Editing a nanobody against an Actinophytocola anti-sigma factor antagonist

Target, the anti-sigma factor antagonist (possibly one domain of it): MSSEAFQEDSPGPRGFSVDVEDHGETVVLNVVGEVDLVTAPVLEESITTVLARNPEMVVVDLTEVGFLASVGMSVLIGCNEQAGDDTRFRLVASGASTFRPMELTGVADVIQIFPTREQAMTED

Starting nanobody, numbered sequentially rather than by an antibody scheme: DVQLVESGGGLVQAGGSLGLSCAASGTILRIFEAGWYRQAPGKQREMVATSYGDDKIEYADSAKGRFTISRDNAKNTVYLQMNSLKPEDTAVYYCNYYLQPRGGRASDYWGQGTQVTVSS

All structures and changes in binding were computed predictions, and none was confirmed by measurement.

Trial 1 changed the binder's isoleucine 31 to methionine and tyrosine 98 to phenylalanine. In the starting design, the first template, Ile31 in CDR1 grazed target Pro115, while Tyr98 in CDR3 lay against the target's helical Phe99 and Arg100. As a result of these edits, much predicted affinity was lost. No reliable pose emerged to explain why, and the template was kept.

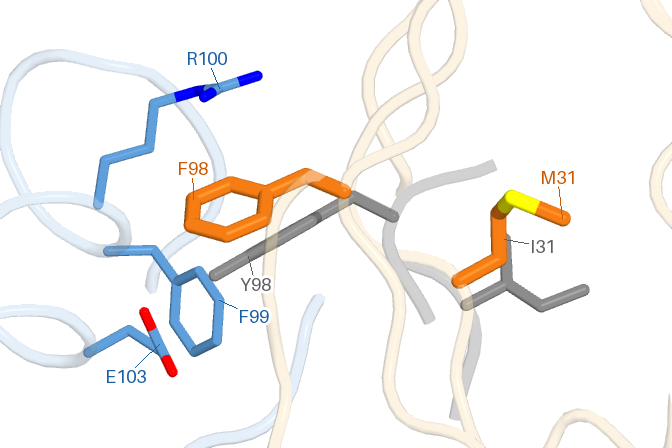
Tyrosine 98 to phenylalanine and isoleucine 31 to methionine, with old side chains gray, new ones orange, and target Phe99, Arg100 and Glu103 blue. Only one of the repeated predictions is pictured each time, with dashes for its possible hydrogen bonds; the description keeps to bonds found in a majority of the models.

Trial 2 paired glutamate 33 to glutamine with tyrosine 98 to phenylalanine. Glu33 in CDR1 formed a salt bridge with target Arg100, which Tyr98 also touched. Modelled binding moved sharply downward from the template. The binder could not be placed with confidence. Neutralizing a partner of Arg100 may have hurt, though the Phe98 shared with trial 1 was also suspect.

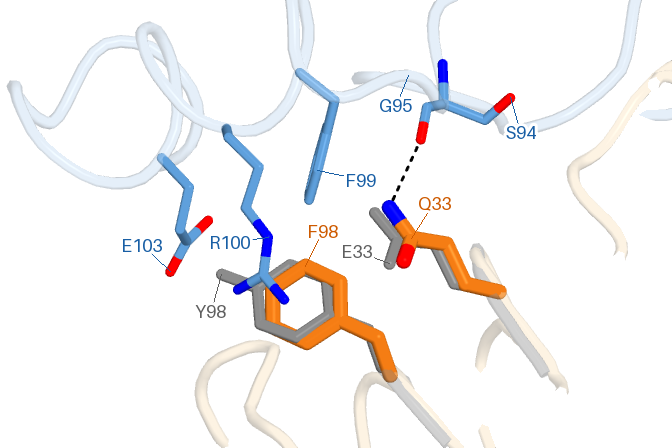
Tyrosine 98 to phenylalanine and glutamate 33 to glutamine, with target Gly95, Phe99 and Arg100.

Trial 3 changed aspartate 54 to serine and lysine 56 to leucine in CDR2. Asp54 rested on target Thr63, and Lys56 had no consistent contact. The predicted change in binding was a decrease. The pose was uncertain, but a greasy leucine may have suited this probably exposed position poorly.

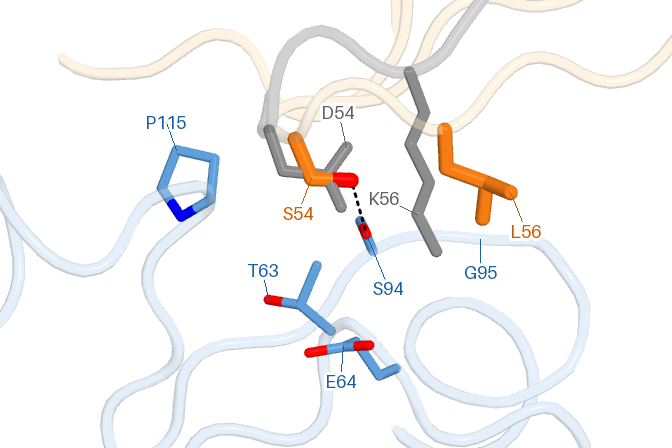
Aspartate 54 to serine and lysine 56 to leucine, with target Thr63 and Glu64.

Trial 4 changed isoleucine 31 to phenylalanine and phenylalanine 32 to tyrosine. Beside the peripheral Ile31, Phe32 sat in a hydrophobic patch of target Phe99, Ile113, Phe114 and Pro115. The variant was predicted to bind far worse. It had no dependable pose, so crowding by the larger side chains was only a guess.

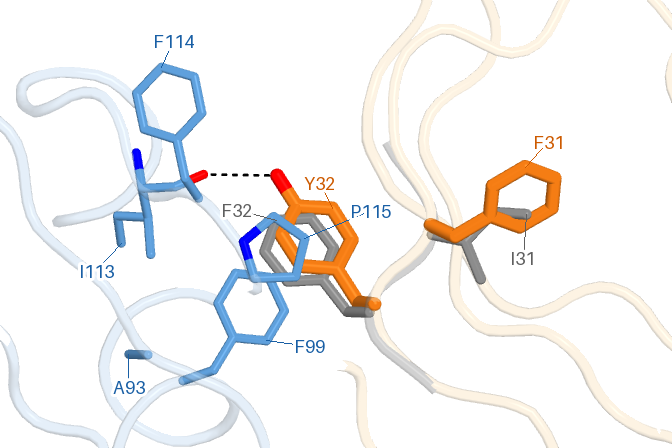
Phenylalanine 32 to tyrosine and isoleucine 31 to phenylalanine, with target Phe99, Ile113, Phe114 and Pro115.

Trial 5 changed isoleucine 31 to leucine and tyrosine 52 to histidine. Ile31 brushed target Pro115, and Tyr52 in CDR2 covered target Gly95. This form was expected to grip the target much less tightly. Its placement was unresolved. Glycine leaves the backbone open to a flat ring, and histidine may have covered it less well.

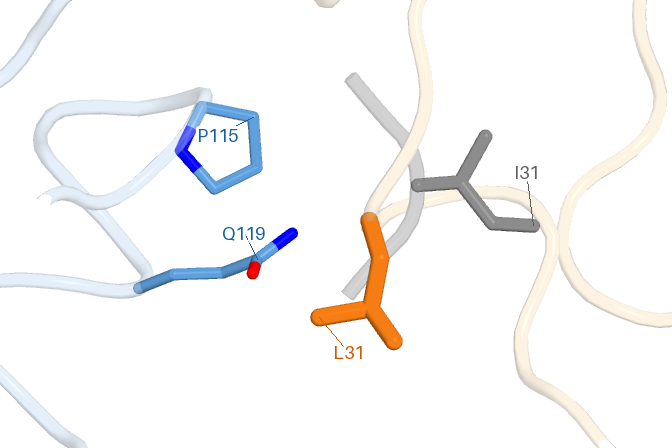
Isoleucine 31 to leucine, laid onto the template's pose, with target Pro115 and Gln119.

Trial 6 evaluated proline 101 to serine and alanine 106 to proline in CDR3. Pro101 had no lasting contact, while Ala106 touched target Phe99. The result was a far looser predicted binder than the template, without a trustworthy pose. Proline restricts the backbone, so removing one and adding another could have reshaped the loop.

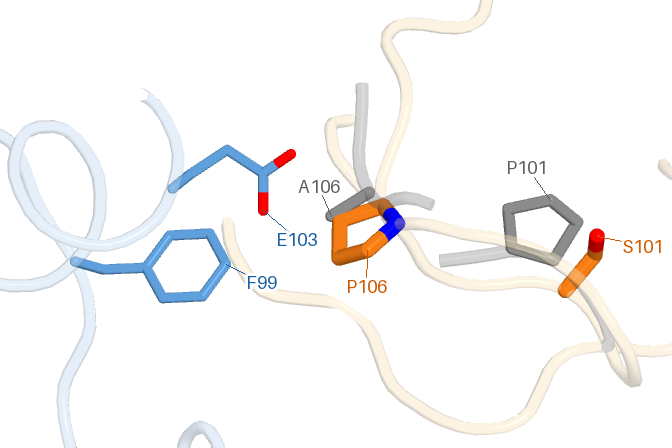
Alanine 106 to proline and proline 101 to serine, with target Phe99 and Glu103.

Trial 7 changed arginine 105 to asparagine and alanine 106 to lysine. Arg105 formed salt bridges with target Glu103 and Asp109 and hydrogen-bonded to the Glu103 backbone, while Ala106 met target Phe99. The edits cost a great deal of computed affinity. New contacts could not be assigned, but asparagine lacked the charge for those bridges, and lysine probably fitted poorly against an aromatic ring.

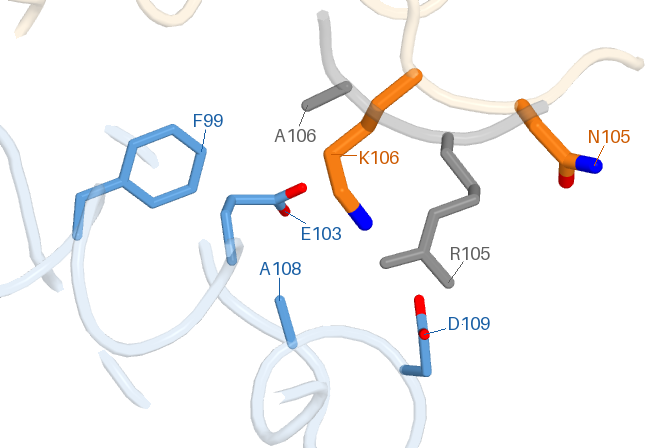
Alanine 106 to lysine and arginine 105 to asparagine, with target Phe99, Glu103 and Asp109.

Trial 8 combined arginine 30 to asparagine, tyrosine 98 to tryptophan and arginine 105 to tyrosine. Arg30 in CDR1 lay along target Phe114 and Pro115 and paired with Glu123. Tyr98 touched target Phe99 and Arg100, and Arg105 held target Glu103 and Asp109. Predicted binding fell steeply, and no clear pose remained. Either the lost positive charges or the bulky tryptophan could have been responsible.

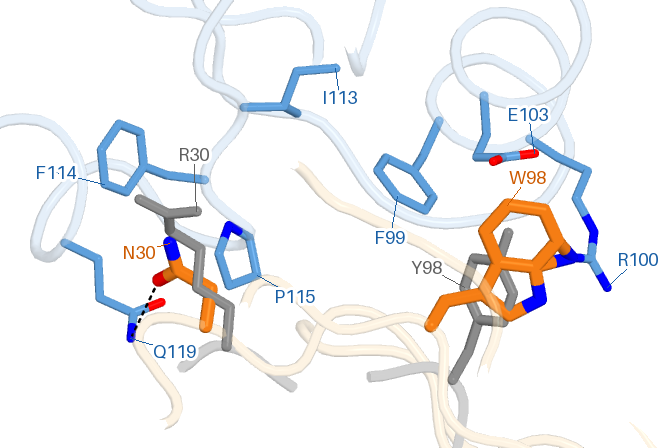
Arginine 30 to asparagine and tyrosine 98 to tryptophan, with target Phe99, Arg100, Phe114 and Pro115.

Trial 9 changed isoleucine 31 to lysine and aspartate 108 to glycine. Ile31 scarcely reached target Pro115, whereas Asp108 in CDR3 formed a salt bridge with target Arg100. The computed change in binding was a large decrease. The pose was undetermined, but as in trial 2, removing an acidic partner of Arg100 was a plausible cause.

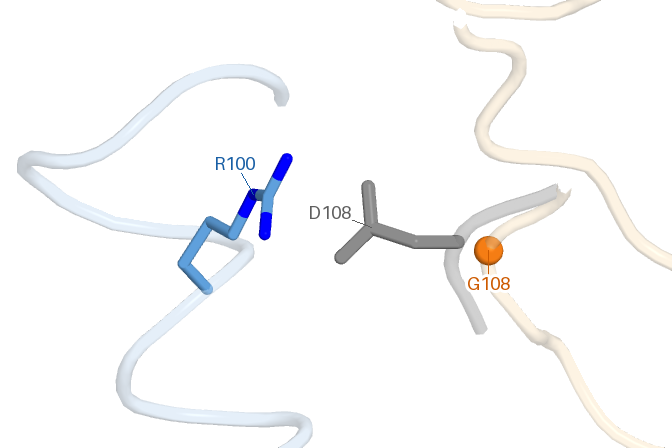
Aspartate 108 to glycine, laid onto the template's pose, with target Arg100.

Trial 10 changed lysine 56 to isoleucine and arginine 105 to serine. Lys56 had no regular partner, while Arg105 bridged to target Glu103 and Asp109. This variant was modelled to bind far worse and could not be reliably positioned. Together with trials 7 and 8, it suggested a need for positive charge at 105, although none isolated that position. The starting design remained the template.

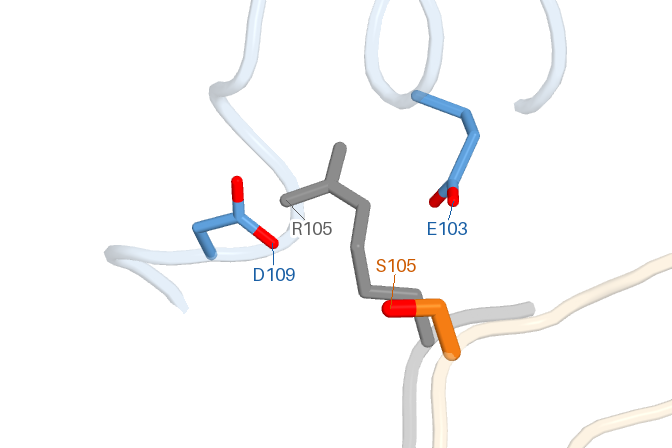
Arginine 105 to serine, with target Glu103 and Asp109.

Trial 11 changed phenylalanine 32 to tyrosine and tyrosine 98 to histidine. Phe32 occupied the hydrophobic patch, and Tyr98 leaned on target Phe99 and Arg100. This form was predicted to grip more tightly and became the template. Tyr32 kept touching target Phe99, Phe114 and Pro115 and hydrogen-bonded to the Ile113 backbone. His98 retained the old contacts and added packing and a hydrogen bond with target Glu103, which lost its salt bridge to binder Arg105. The new polar contacts probably outweighed that loss, though neither edit could be credited alone.

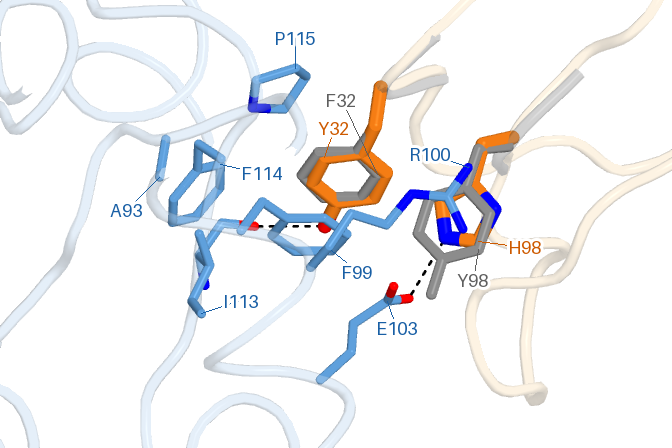
Phenylalanine 32 to tyrosine and tyrosine 98 to histidine, with target Phe99, Arg100, Glu103 and Ile113.

Trial 12 evaluated arginine 30 to isoleucine and histidine 98 to tyrosine. Arg30 contacted target Phe114, Pro115 and Glu123, and His98 hydrogen-bonded to target Glu103. The result was a much looser binder in the prediction, with no settled pose, and was dropped. Losing the histidine's hydrogen bond may have mattered, as may putting a branched nonpolar residue at 30.

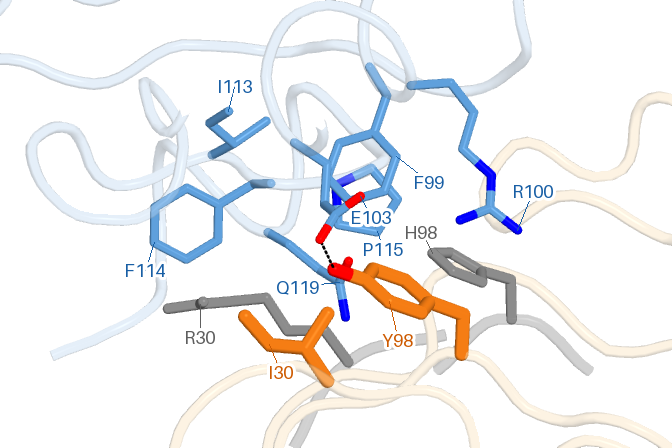
Arginine 30 to isoleucine and histidine 98 to tyrosine, with target Phe99, Glu103, Phe114 and Pro115.

Trial 13 changed arginine 30 to asparagine and aspartate 54 to serine. Arg30 had the same contacts, and Asp54 touched target Thr116 in this template. Predicted affinity was neither appreciably gained nor lost, so the template stayed. Asn30 touched target Pro115 and hydrogen-bonded to Gln119, while Ser54 met target Thr63. The salt bridge to Glu123 therefore seemed replaceable, and the losses in trials 3 and 8 more likely came from their other edits, although the template had since changed.

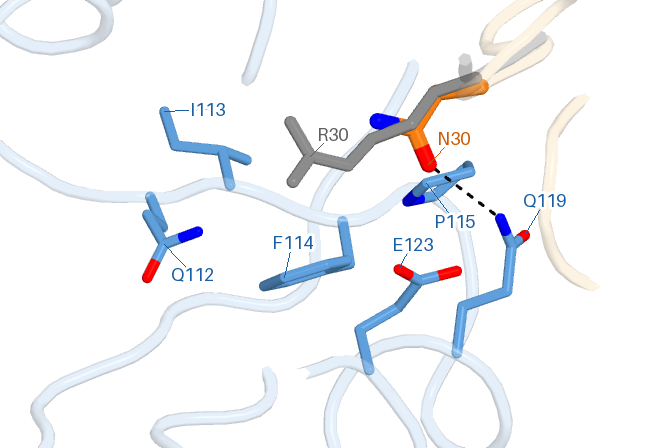
Arginine 30 to asparagine, with target Phe114, Pro115, Gln119 and Glu123.

Trial 14 combined leucine 29 to valine, arginine 30 to lysine and tyrosine 32 to phenylalanine in CDR1. Leu29 had no stable contact, Arg30 paired with target Glu123, and Tyr32 bonded to the backbone of target Ile113. Modelled binding moved upward, and all three edits entered the template. The Val29 backbone hydrogen-bonded to target Gln119. Lys30 gave up the salt bridge, stayed against target Phe114 and Pro115, and bonded to the Ile113 backbone. Phe32 filled the hydrophobic patch and also reached target Ser94. Lysine apparently took over the role of the tyrosine hydroxyl, leaving the ring free to pack.

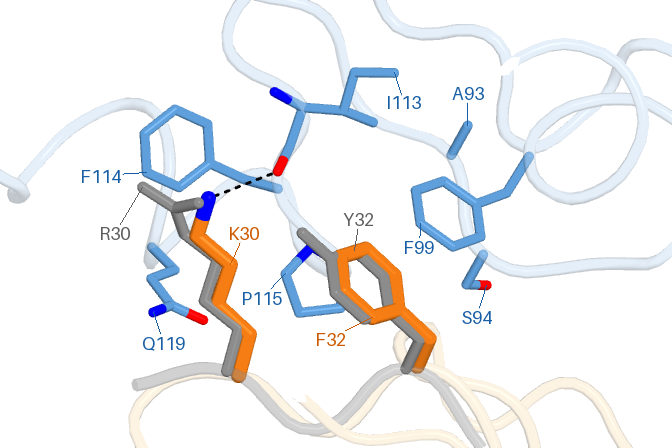
Tyrosine 32 to phenylalanine and arginine 30 to lysine, with target Ser94, Phe99, Ile113, Phe114 and Pro115.

Trial 15 changed aspartate 54 to glutamate and arginine 105 to lysine. Asp54 now rested on target Thr63, and Arg105 paired with target Asp109. The predicted change in binding was an increase, and both edits were carried forward. Lys105 preserved the salt bridge. Glu54 touched target Thr63 and Thr116 and hydrogen-bonded to the Arg117 backbone, while binder Lys56 traded a hydrogen bond to the Thr63 backbone for packing against that residue. Glutamate's longer reach probably helped, despite bringing it near the like charge of target Asp61.

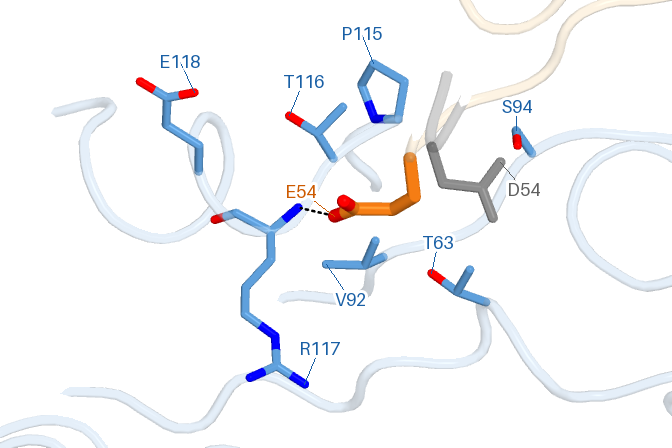
Aspartate 54 to glutamate, with target Thr63, Thr116 and Arg117.

Trial 16 changed tyrosine 52 to arginine and alanine 106 to leucine. Tyr52 lay over target Ser94 and Gly95, and Ala106 touched target Phe99. The variant was predicted to bind far worse and was set aside. Arg52 hydrogen-bonded to the side chain and backbone of Ser94 but left Gly95, and Leu106 still touched Phe99. Binder Glu33 lost its salt bridge with target Arg100, and Glu54 moved away from target Thr63 and Asp61. The longer side chains may have disturbed neighboring contacts worth more than the new hydrogen bonds.

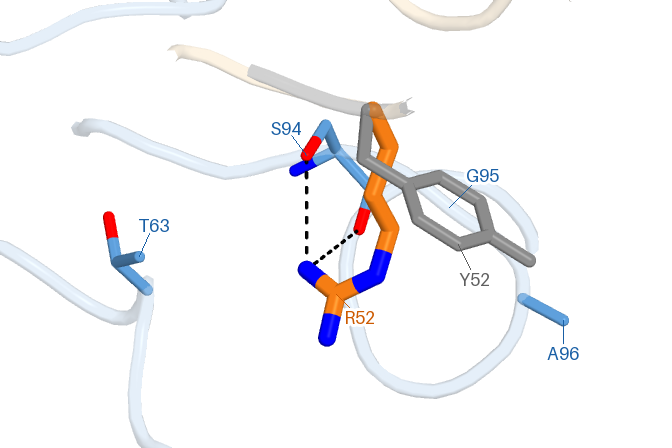
Tyrosine 52 to arginine, with target Thr63, Ser94, Gly95 and Ala96.

Trial 17 combined phenylalanine 32 to methionine, glutamate 33 to aspartate and tyrosine 52 to lysine. Phe32 filled the hydrophobic patch, Glu33 touched target Gly95 and paired with Arg100, and Tyr52 covered target Ser94 and Gly95. This form was expected to hold the target far less tightly and was not kept. No convincing pose was found. Losing the rings probably weakened packing, and aspartate may have been too short to reach Arg100.

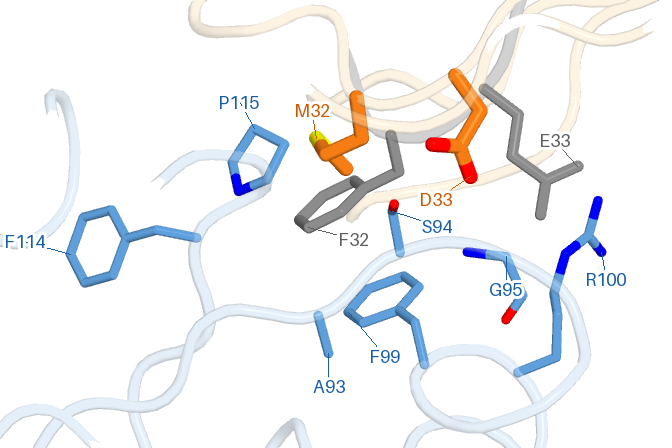
Phenylalanine 32 to methionine and glutamate 33 to aspartate, laid onto the template's pose, with target Phe99, Arg100, Phe114 and Pro115.

The best design came from trial 15 and was predicted to bind far better than the start, with a confidently modelled interface. It differed from the start by Val29, Lys30, Glu54, His98 and Lys105.

Final nanobody: DVQLVESGGGLVQAGGSLGLSCAASGTIVKIFEAGWYRQAPGKQREMVATSYGEDKIEYADSAKGRFTISRDNAKNTVYLQMNSLKPEDTAVYYCNYHLQPRGGKASDYWGQGTQVTVSS

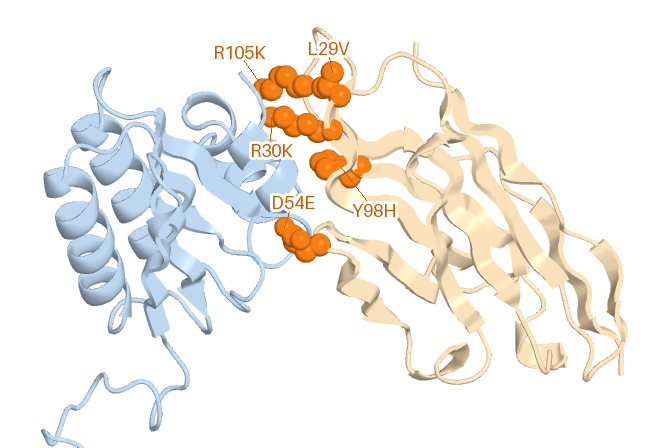
The final complex, with the target pale blue, the binder pale orange and side chains that differ from the start as orange spheres.

The predictions favored an aromatic ring at binder position 32 against target Phe99, Ile113, Phe114 and Pro115, with tyrosine at 52 over target Ser94 and Gly95 and a small alanine at 106 beside Phe99. Around that core they favored complementary polar groups: binder Glu33 and Asp108 for target Arg100, His98 for target Glu103, and a positive residue at 105 for target Asp109. At the edges, the long side chains of binder Lys30 and Glu54 reached the target backbone at Ile113 and Arg117, and Lys56 paired with target Glu64. The backbones of binder Val29 and Gly53 bonded to target Gln119 and Ser94, respectively.

The predictions disfavored designs that removed the charge at binder positions 33, 105 or 108, replaced Tyr52 or Ile31, made 56 hydrophobic, enlarged Ala106, or put phenylalanine or tryptophan at 98. Every trial combined edits, so each preference at a single position remained an inference.